The target is a DUF4364 family protein from Eubacteriales.

Target sequence: MLDSTYSLYKLIILYMLKKVSFPLTSTQISDLIISQKYTSYFHLQEVLHEMETSNLLTTYSKNHMTYYKITDAGLQTIEYFKNEISPEIRKEISGYLDLHSYQMRSEASTFAEYYKDGDSDYIVSCVAREGNQTLIELKLTVPTKSAAETLAENWKRKSQETYEAIMKILM

Starting minibinder sequence: MNLTITVRRPGMTITIIKRRFRSEEELEAYVERLRRRLASPDEEVFILVFRLSDNYYIIVQIRRRRRQ

Modelled complex:
Amino acid sequence: MLDSTYSLYKLIILYMLKKVSFPLTSTQISDLIISQKYTSYFHLQEVLHEMETSNLLTTYSKNHMTYYKITDAGLQTIEYFKNEISPEIRKEISGYLDLHSYQMRSEASTFAEYYKDGDSDYIVSCVAREGNQTLIELKLTVPTKSAAETLAENWKRKSQETYEAIMKILM
Amino acid sequence: MNLTITVRRPGMTITIIKRRFRSEEELEAYVERLRRRLASPDEEVFILVFRLSDNYYIIVQIRRRRRQ
Repeated sequence: MLDSTYSLYKLIILYMLKKVSFPLTSTQISDLIISQKYTSYFHLQEVLHEMETSNLLTTYSKNHMTYYKITDAGLQTIEYFKNEISPEIRKEISGYLDLHSYQMRSEASTFAEYYKDGDSDYIVSCVAREGNQTLIELKLTVPTKSAAETLAENWKRKSQETYEAIMKILM
Repeated sequence: MNLTITVRRPGMTITIIKRRFRSEEELEAYVERLRRRLASPDEEVFILVFRLSDNYYIIVQIRRRRRQ
């Protein structure tokens, strides 16, 4: 593919991934790009695909989500080209990441899933990690699929609060 | 002005070529010639073109194929 139309978008994505220093989901990348009005959503998926086939990014799947991680080639590329991103755009990206990077890291390292355990009960497995270190892992038995879905969804938003509450009780 | 920069890493070389092209056709021909010259059964070649500030940058990555 020789189309250079999305060159700036590719550099913005590389800059973002370099600054956060951990893999991100497509949704996390799109939230920044769309909130700053840099490109449309349809173009973002095409750009991500081109970057992967060009070895600027790699992907892996975890808990049915695709994560994008910058490669060594991607790091060298953004180091060479970082001044081609305007200071205004670099400041916008840095500002967004300063406000959101902790939550983005928590979301990327926070998982919940549920499965049926034989009869009618469901087990919800809730995990929060910081880097490669598991901070907390909970397995909770609930009587319905609806309760399992609610608990798993709430874990994604409330895991930090839950961890802090548990630590307060048990310390 | 035409520039070429090469960065060598263990198992991988990245070359950045900055130059001007008169047309998309000239650019495509140049990239095709690079691909042919660099083709090797032992190496993967990735070529990406950036168009920035009225310049073309051709990023050439060469890395050793993995065997498992």

All structures and binding effects described here come from computation rather than measurement.

The first step is Leu48Asp, on the binder's third strand, where leucine rests against the target's Ser54 and Leu56. The variant's affinity is estimated to be higher than that of the starting design, and it becomes the incumbent, the design on which further substitutions are made. Aspartate forms a salt bridge with target Lys10 and a hydrogen bond to Ser54, apparently using polar partners that leucine cannot satisfy.

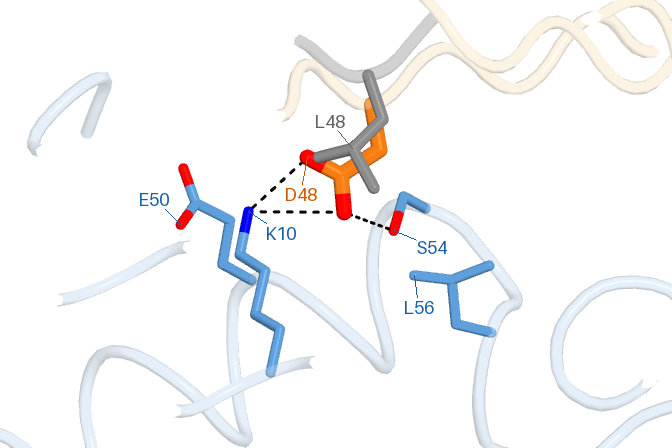
Leu48Asp, with the old side chain in gray, the new in orange, and target Lys10, Glu50, Ser54 and Leu56 in blue. Only one of the repeated predictions is pictured each time, with dashes for its possible hydrogen bonds; the discussion ignores those that don't recur across predictions.

Gln61Asn shortens a fourth-strand side chain that touches the target's Asn55 and Ala73 and hydrogen-bonds to the former. If it is made, the binder is predicted to bind better, so it is kept. Asparagine preserves the hydrogen bond and the Ala73 contact. No new contact explains the gain, though a shorter amide may cost less to hold in place.

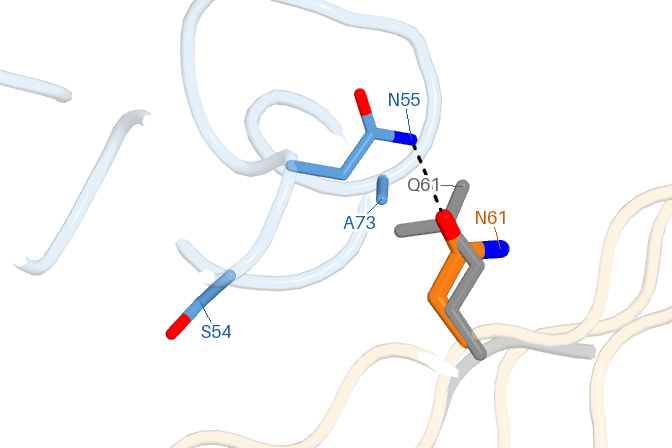
Gln61Asn beside target Ser54, Asn55 and Ala73.

Asn61Gly then removes that amide from beside target Asn55 and Ala73. The computed verdict is a large loss, and asparagine stays. Glycine makes no lasting contact, and binder Met12 leaves target Asp72. The missing hydrogen bond probably matters, and glycine may also loosen the strand.

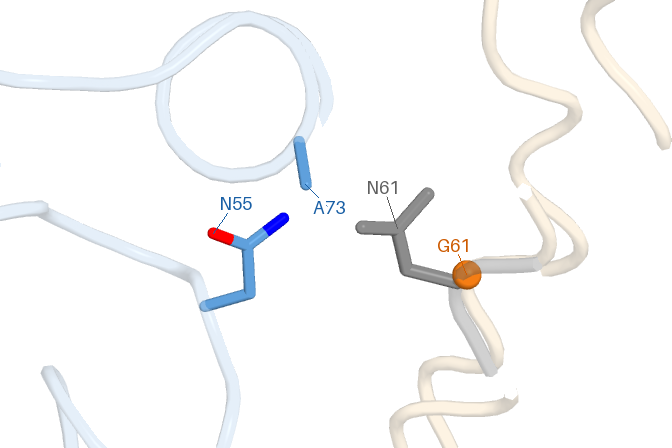
Asn61Gly with target Asn55 and Ala73.

Phe50Met replaces a third-strand ring that lies among the target's Ser7, Lys10, Leu11, Leu56, Thr77 and Phe81. Swap in methionine and predicted binding ends up much like the incumbent's, so phenylalanine remains. Methionine reaches only the first three partners, but small gains elsewhere, including binder Ile16 against target Phe81, may compensate.

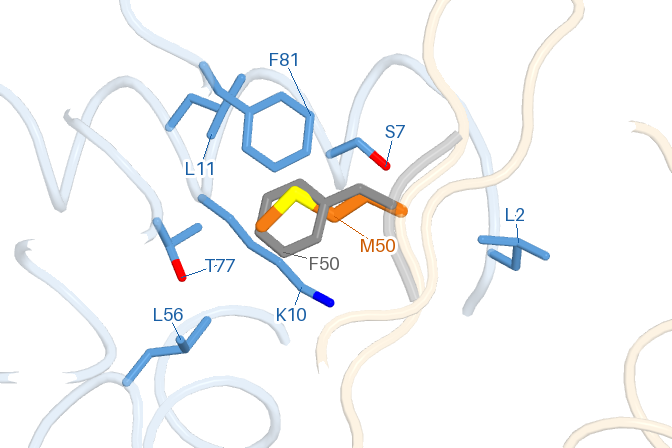
Phe50Met among target Leu2, Ser7, Lys10, Leu11, Leu56, Thr77 and Phe81.

Arg51Asn changes the next binder residue, which has a backbone hydrogen bond to target Ser7. Adding it is expected to make little difference, and it is set aside. That bond persists, while asparagine touches target Ser4 and bonds to the backbone of Leu2. Binder Ser53 also gains a hydrogen bond to target Glu84. These additions may merely replace bonds to water.

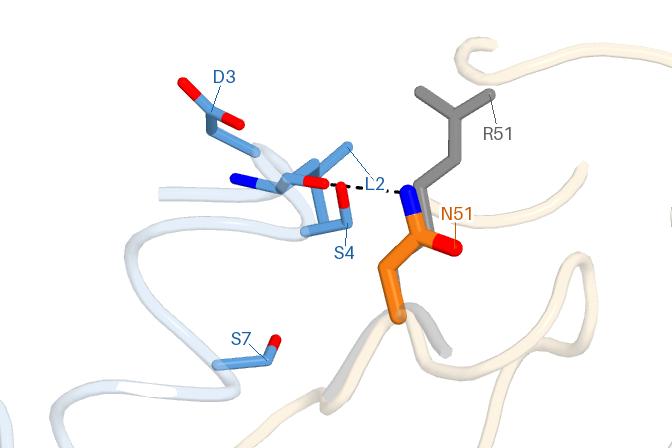
Arg51Asn near target Leu2, Asp3, Ser4 and Ser7.

Leu52Ala trims a third-strand side chain that sits against the target's Leu11, Phe81 and Glu84. It probably impairs binding severely, according to the prediction, and is dropped. Alanine only grazes Glu84, which suggests that covering the hydrophobic surface of Leu11 and Phe81 from this position is important.

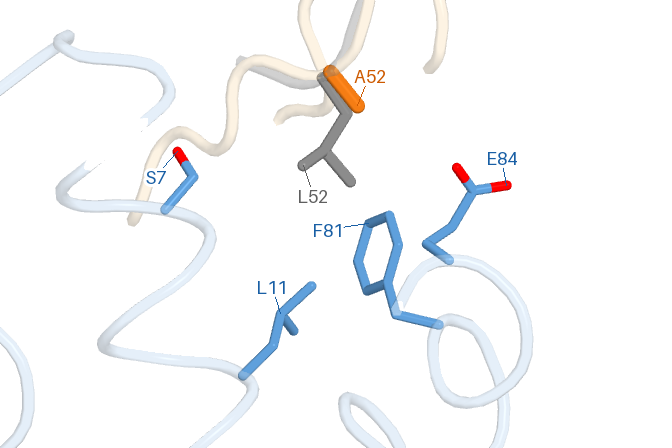
Leu52Ala facing target Ser7, Leu11, Phe81 and Glu84.

The next step pairs Leu52Phe, at that same patch, with Leu3Glu, where a first-strand leucine only brushes target Tyr80. The variant's estimated affinity exceeds the incumbent's, and both substitutions are carried forward. Phenylalanine keeps leucine's partners and adds target Ser7 and Leu8, while binder Arg51 settles against target Leu2 and Asp3. Binder Glu3 remains peripheral. Broader coverage by the ring is the likelier cause, although neither substitution is tested alone.

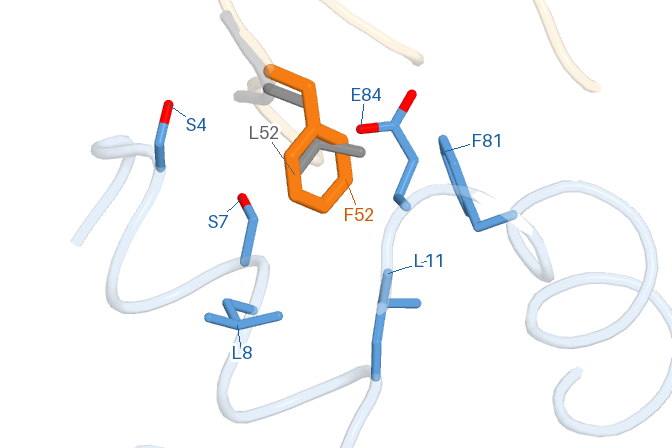
Leu52Phe with target Ser4, Ser7, Leu8, Leu11, Phe81 and Glu84.

Ile16Leu and Ile59Met alter residues on the second and fourth strands that touch target Tyr80 and Phe81, respectively. If both are made, the binder is predicted to bind far worse, so the isoleucines stay. The leucine touches both rings, the methionine shifts to target Thr77 and Tyr80, and binder Asp48 and Phe50 lose target Leu56. The β-branched isoleucines, which suit strands, may keep the sheet well seated, but the two effects cannot be separated.

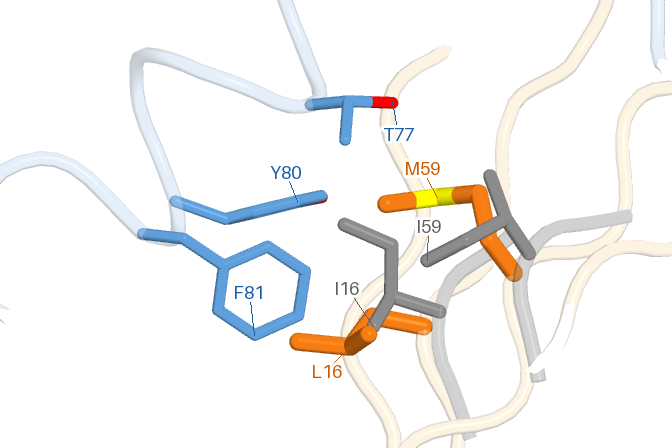
Ile59Met and Ile16Leu against target Thr77, Tyr80 and Phe81.

Arg51Leu replaces an arginine that now touches target Leu2 and Asp3 and has backbone hydrogen bonds to Ser4 and Ser7. The computed verdict is neutral, and the incumbent stands. Leucine keeps all but the Ser4 bond, and binder Tyr56 meets target Leu2. The positive charge seems dispensable.

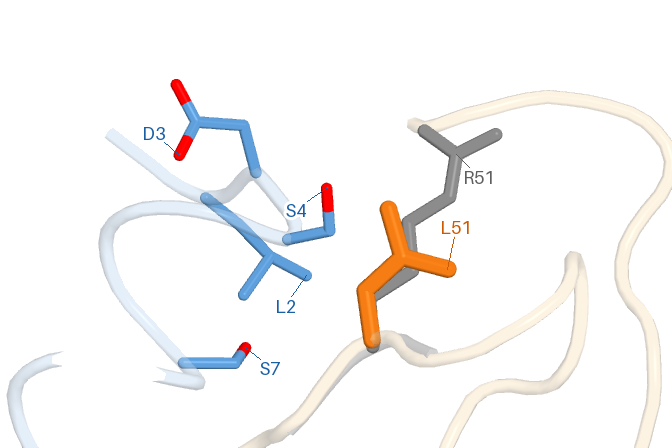
Arg51Leu beside target Leu2, Asp3, Ser4 and Ser7.

Arg51Leu is next combined with Ser53Asp, in a binder loop where serine scarcely reaches target Ser4. Swap in both and modelled binding ends up about where it was, so neither is kept. Leucine behaves as before, while aspartate lies near the like charge of target Glu84. Water may screen that repulsion.

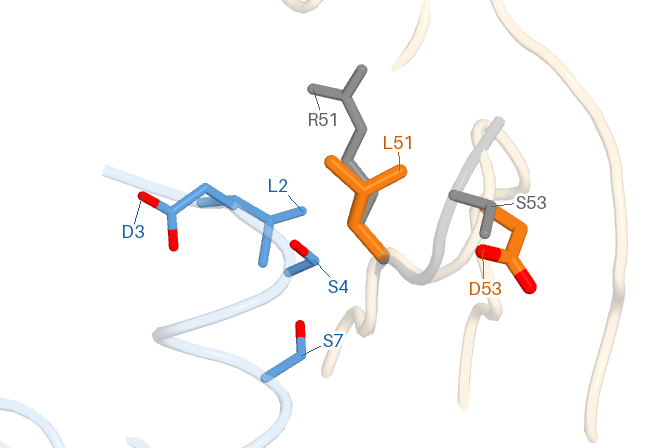
Arg51Leu and Ser53Asp with target Leu2, Asp3, Ser4 and Ser7.

Arg63Lys exchanges basic residues on the fourth strand, where arginine just brushes target Asn55. Adding it is expected to leave binding essentially unchanged, and arginine is retained. Lysine has the same charge and the same marginal contact, which probably explains the indifference.

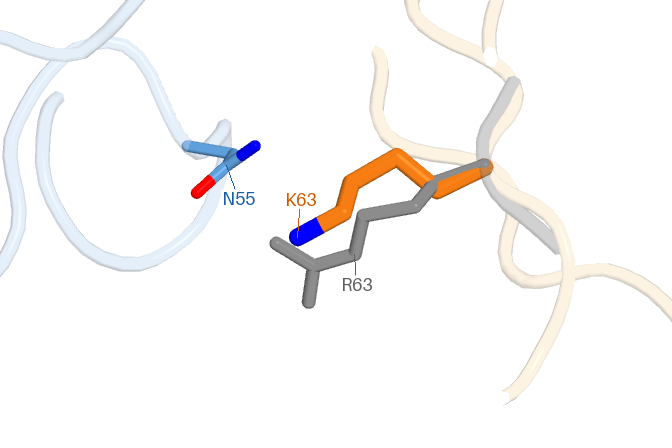
Arg63Lys near target Asn55.

Asn61Tyr puts an aromatic ring in place of the small amide that bonds to target Asn55 and touches Ala73. It is predicted to impair binding greatly and is discarded. Tyrosine contacts target Leu56 and Ala73 and hydrogen-bonds to Thr77 and the Ala73 backbone. However, the Asn55 bond disappears, and binder Val7, Ile14 and Phe52 lose target Gln76, Ala73 and Leu8, respectively. The ring seems to win its own contacts by disturbing the wider fit.

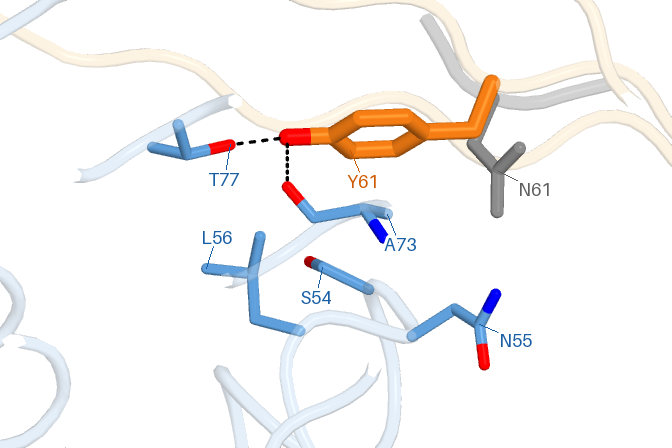
Asn61Tyr among target Ser54, Asn55, Leu56, Ala73 and Thr77.

Glu25Arg reverses a charge in the binder's first helix, at a site with no consistent target contact, and comes with Arg63Lys near target Asn55. The variant's affinity is estimated to be close to that of the incumbent, which remains. Arg25 finds no stable partner and Lys63 hardly reaches the target, so both probably lie too far out to matter.

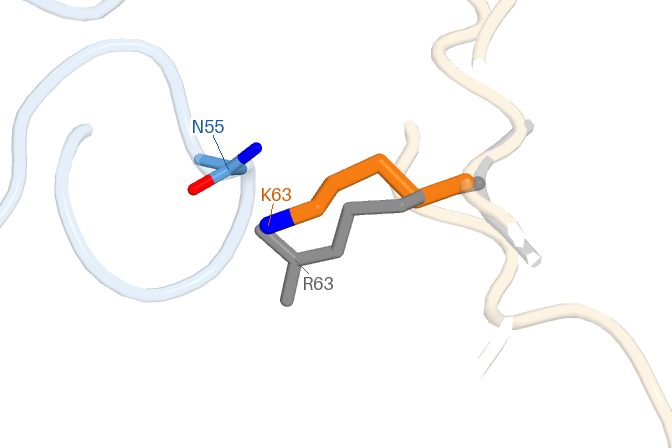
Arg63Lys in the paired variant, with target Asn55.

Ile14His and Ile47His replace a second-strand residue lying on target Ala73 and Gln76 and a third-strand residue skimming Ser54. If both are made, the binder is predicted to bind about equally well, and they are not adopted. His14 keeps its partners and adds target Thr77, while His47 makes a backbone hydrogen bond to target Ser54. Losses elsewhere, including binder Val7 against target Gln76, may offset these additions.

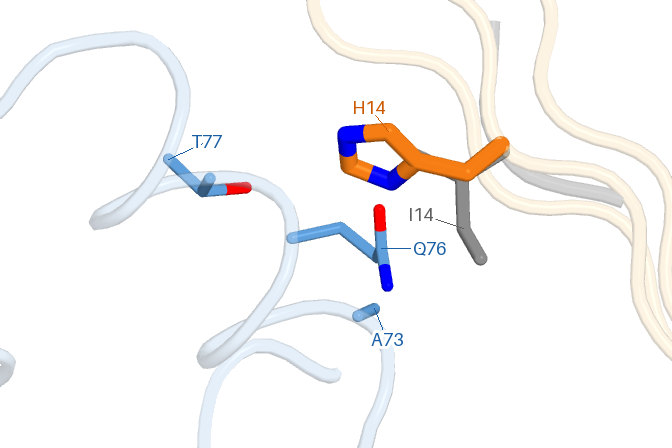
Ile14His against target Ala73, Gln76 and Thr77.

Phe46Asn and Phe52Leu remove two third-strand rings, one over target Ser54 and Asn55, the other on the patch around Leu11 and Phe81. The computed verdict is a loss, and both rings stay. Asn46 retains its predecessor's partners, whereas Leu52 gives up target Ser7 and Leu8. This agrees with the earlier evidence for bulk at binder position 52, though position 46 may contribute.

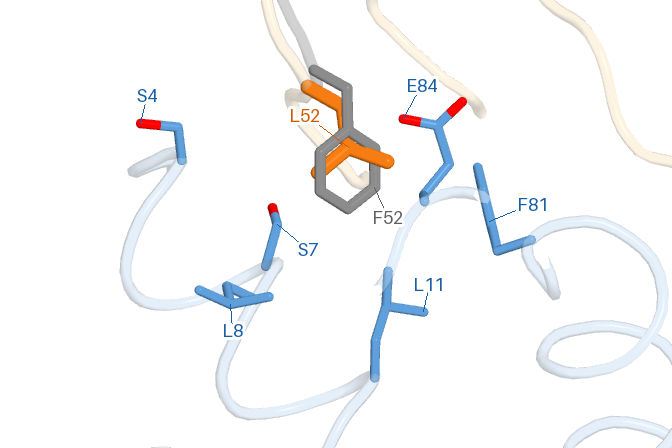
Phe52Leu with target Ser4, Ser7, Leu8, Leu11, Phe81 and Glu84.

Ser53Asp is now made alone, at the loop serine that grazes target Ser4. Swap it in and the binder's predicted affinity stays about level, leaving the incumbent in place. Aspartate gains a backbone hydrogen bond to Ser4, perhaps too exposed to add much.

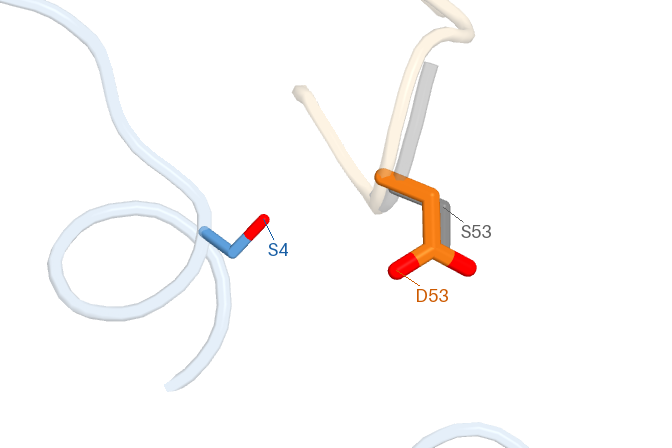
Ser53Asp beside target Ser4.

Asp48Tyr replaces the aspartate that pairs with target Lys10, bonds to Ser54 and touches Leu56, close to the like charge of Glu50. Adding it is expected to make binding much weaker, so aspartate stays. Tyrosine touches all four and hydrogen-bonds to Lys10, but the salt bridge and Ser54 bond are gone. Binder Arg51 also loses target Leu2, Asp3 and its bond to Ser4. A compact anion appears to suit this site better than a larger contact surface.

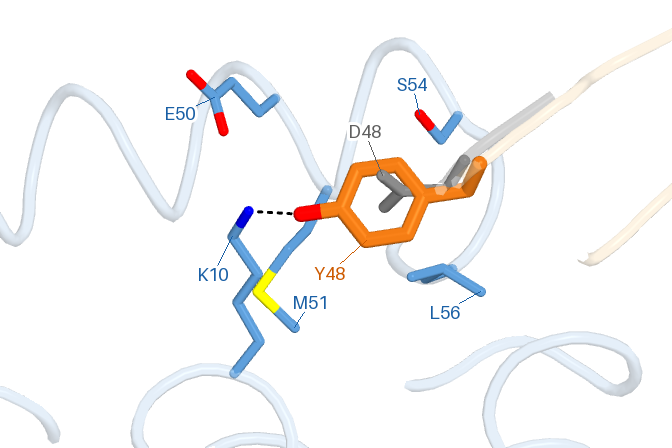
Asp48Tyr among target Lys10, Glu50, Met51, Ser54 and Leu56.

The best design overall is the incumbent from the seventh step, carrying Leu3Glu, Leu48Asp, Leu52Phe and Gln61Asn. It is predicted to bind far better than the starting design, with a confidently modelled interface.

Final sequence: MNETITVRRPGMTITIIKRRFRSEEELEAYVERLRRRLASPDEEVFIDVFRFSDNYYIIVNIRRRRRQ

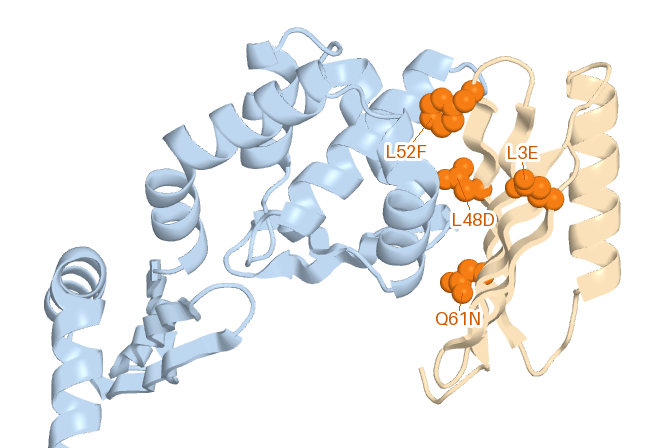
The final complex, with the target pale blue, the binder pale orange, and side chains that differ from the start as orange spheres.

The predictions favor a binder that lays its sheet across the target's helices, with three positions especially sensitive. Binder position 48 does best with aspartate, facing target Lys10 and Ser54, rather than leucine or tyrosine. Position 52 calls for a large hydrophobic side chain, apparently phenylalanine, over target Leu8, Leu11 and Phe81. Position 61 prefers a short amide that bonds to target Asn55.

Around these, the predictions favor keeping binder Ile16 and Ile59 against target Tyr80 and Phe81. Binder position 50 is central but accepts phenylalanine or methionine, and positions 14, 25, 47, 51, 53 and 63 tolerate the substitutions tried. The changes to avoid are alanine at 52, glycine at 61, the combination of Ile16Leu and Ile59Met, and tyrosine at either compact polar site, 48 or 61, where extra local contacts come with much weaker predicted binding.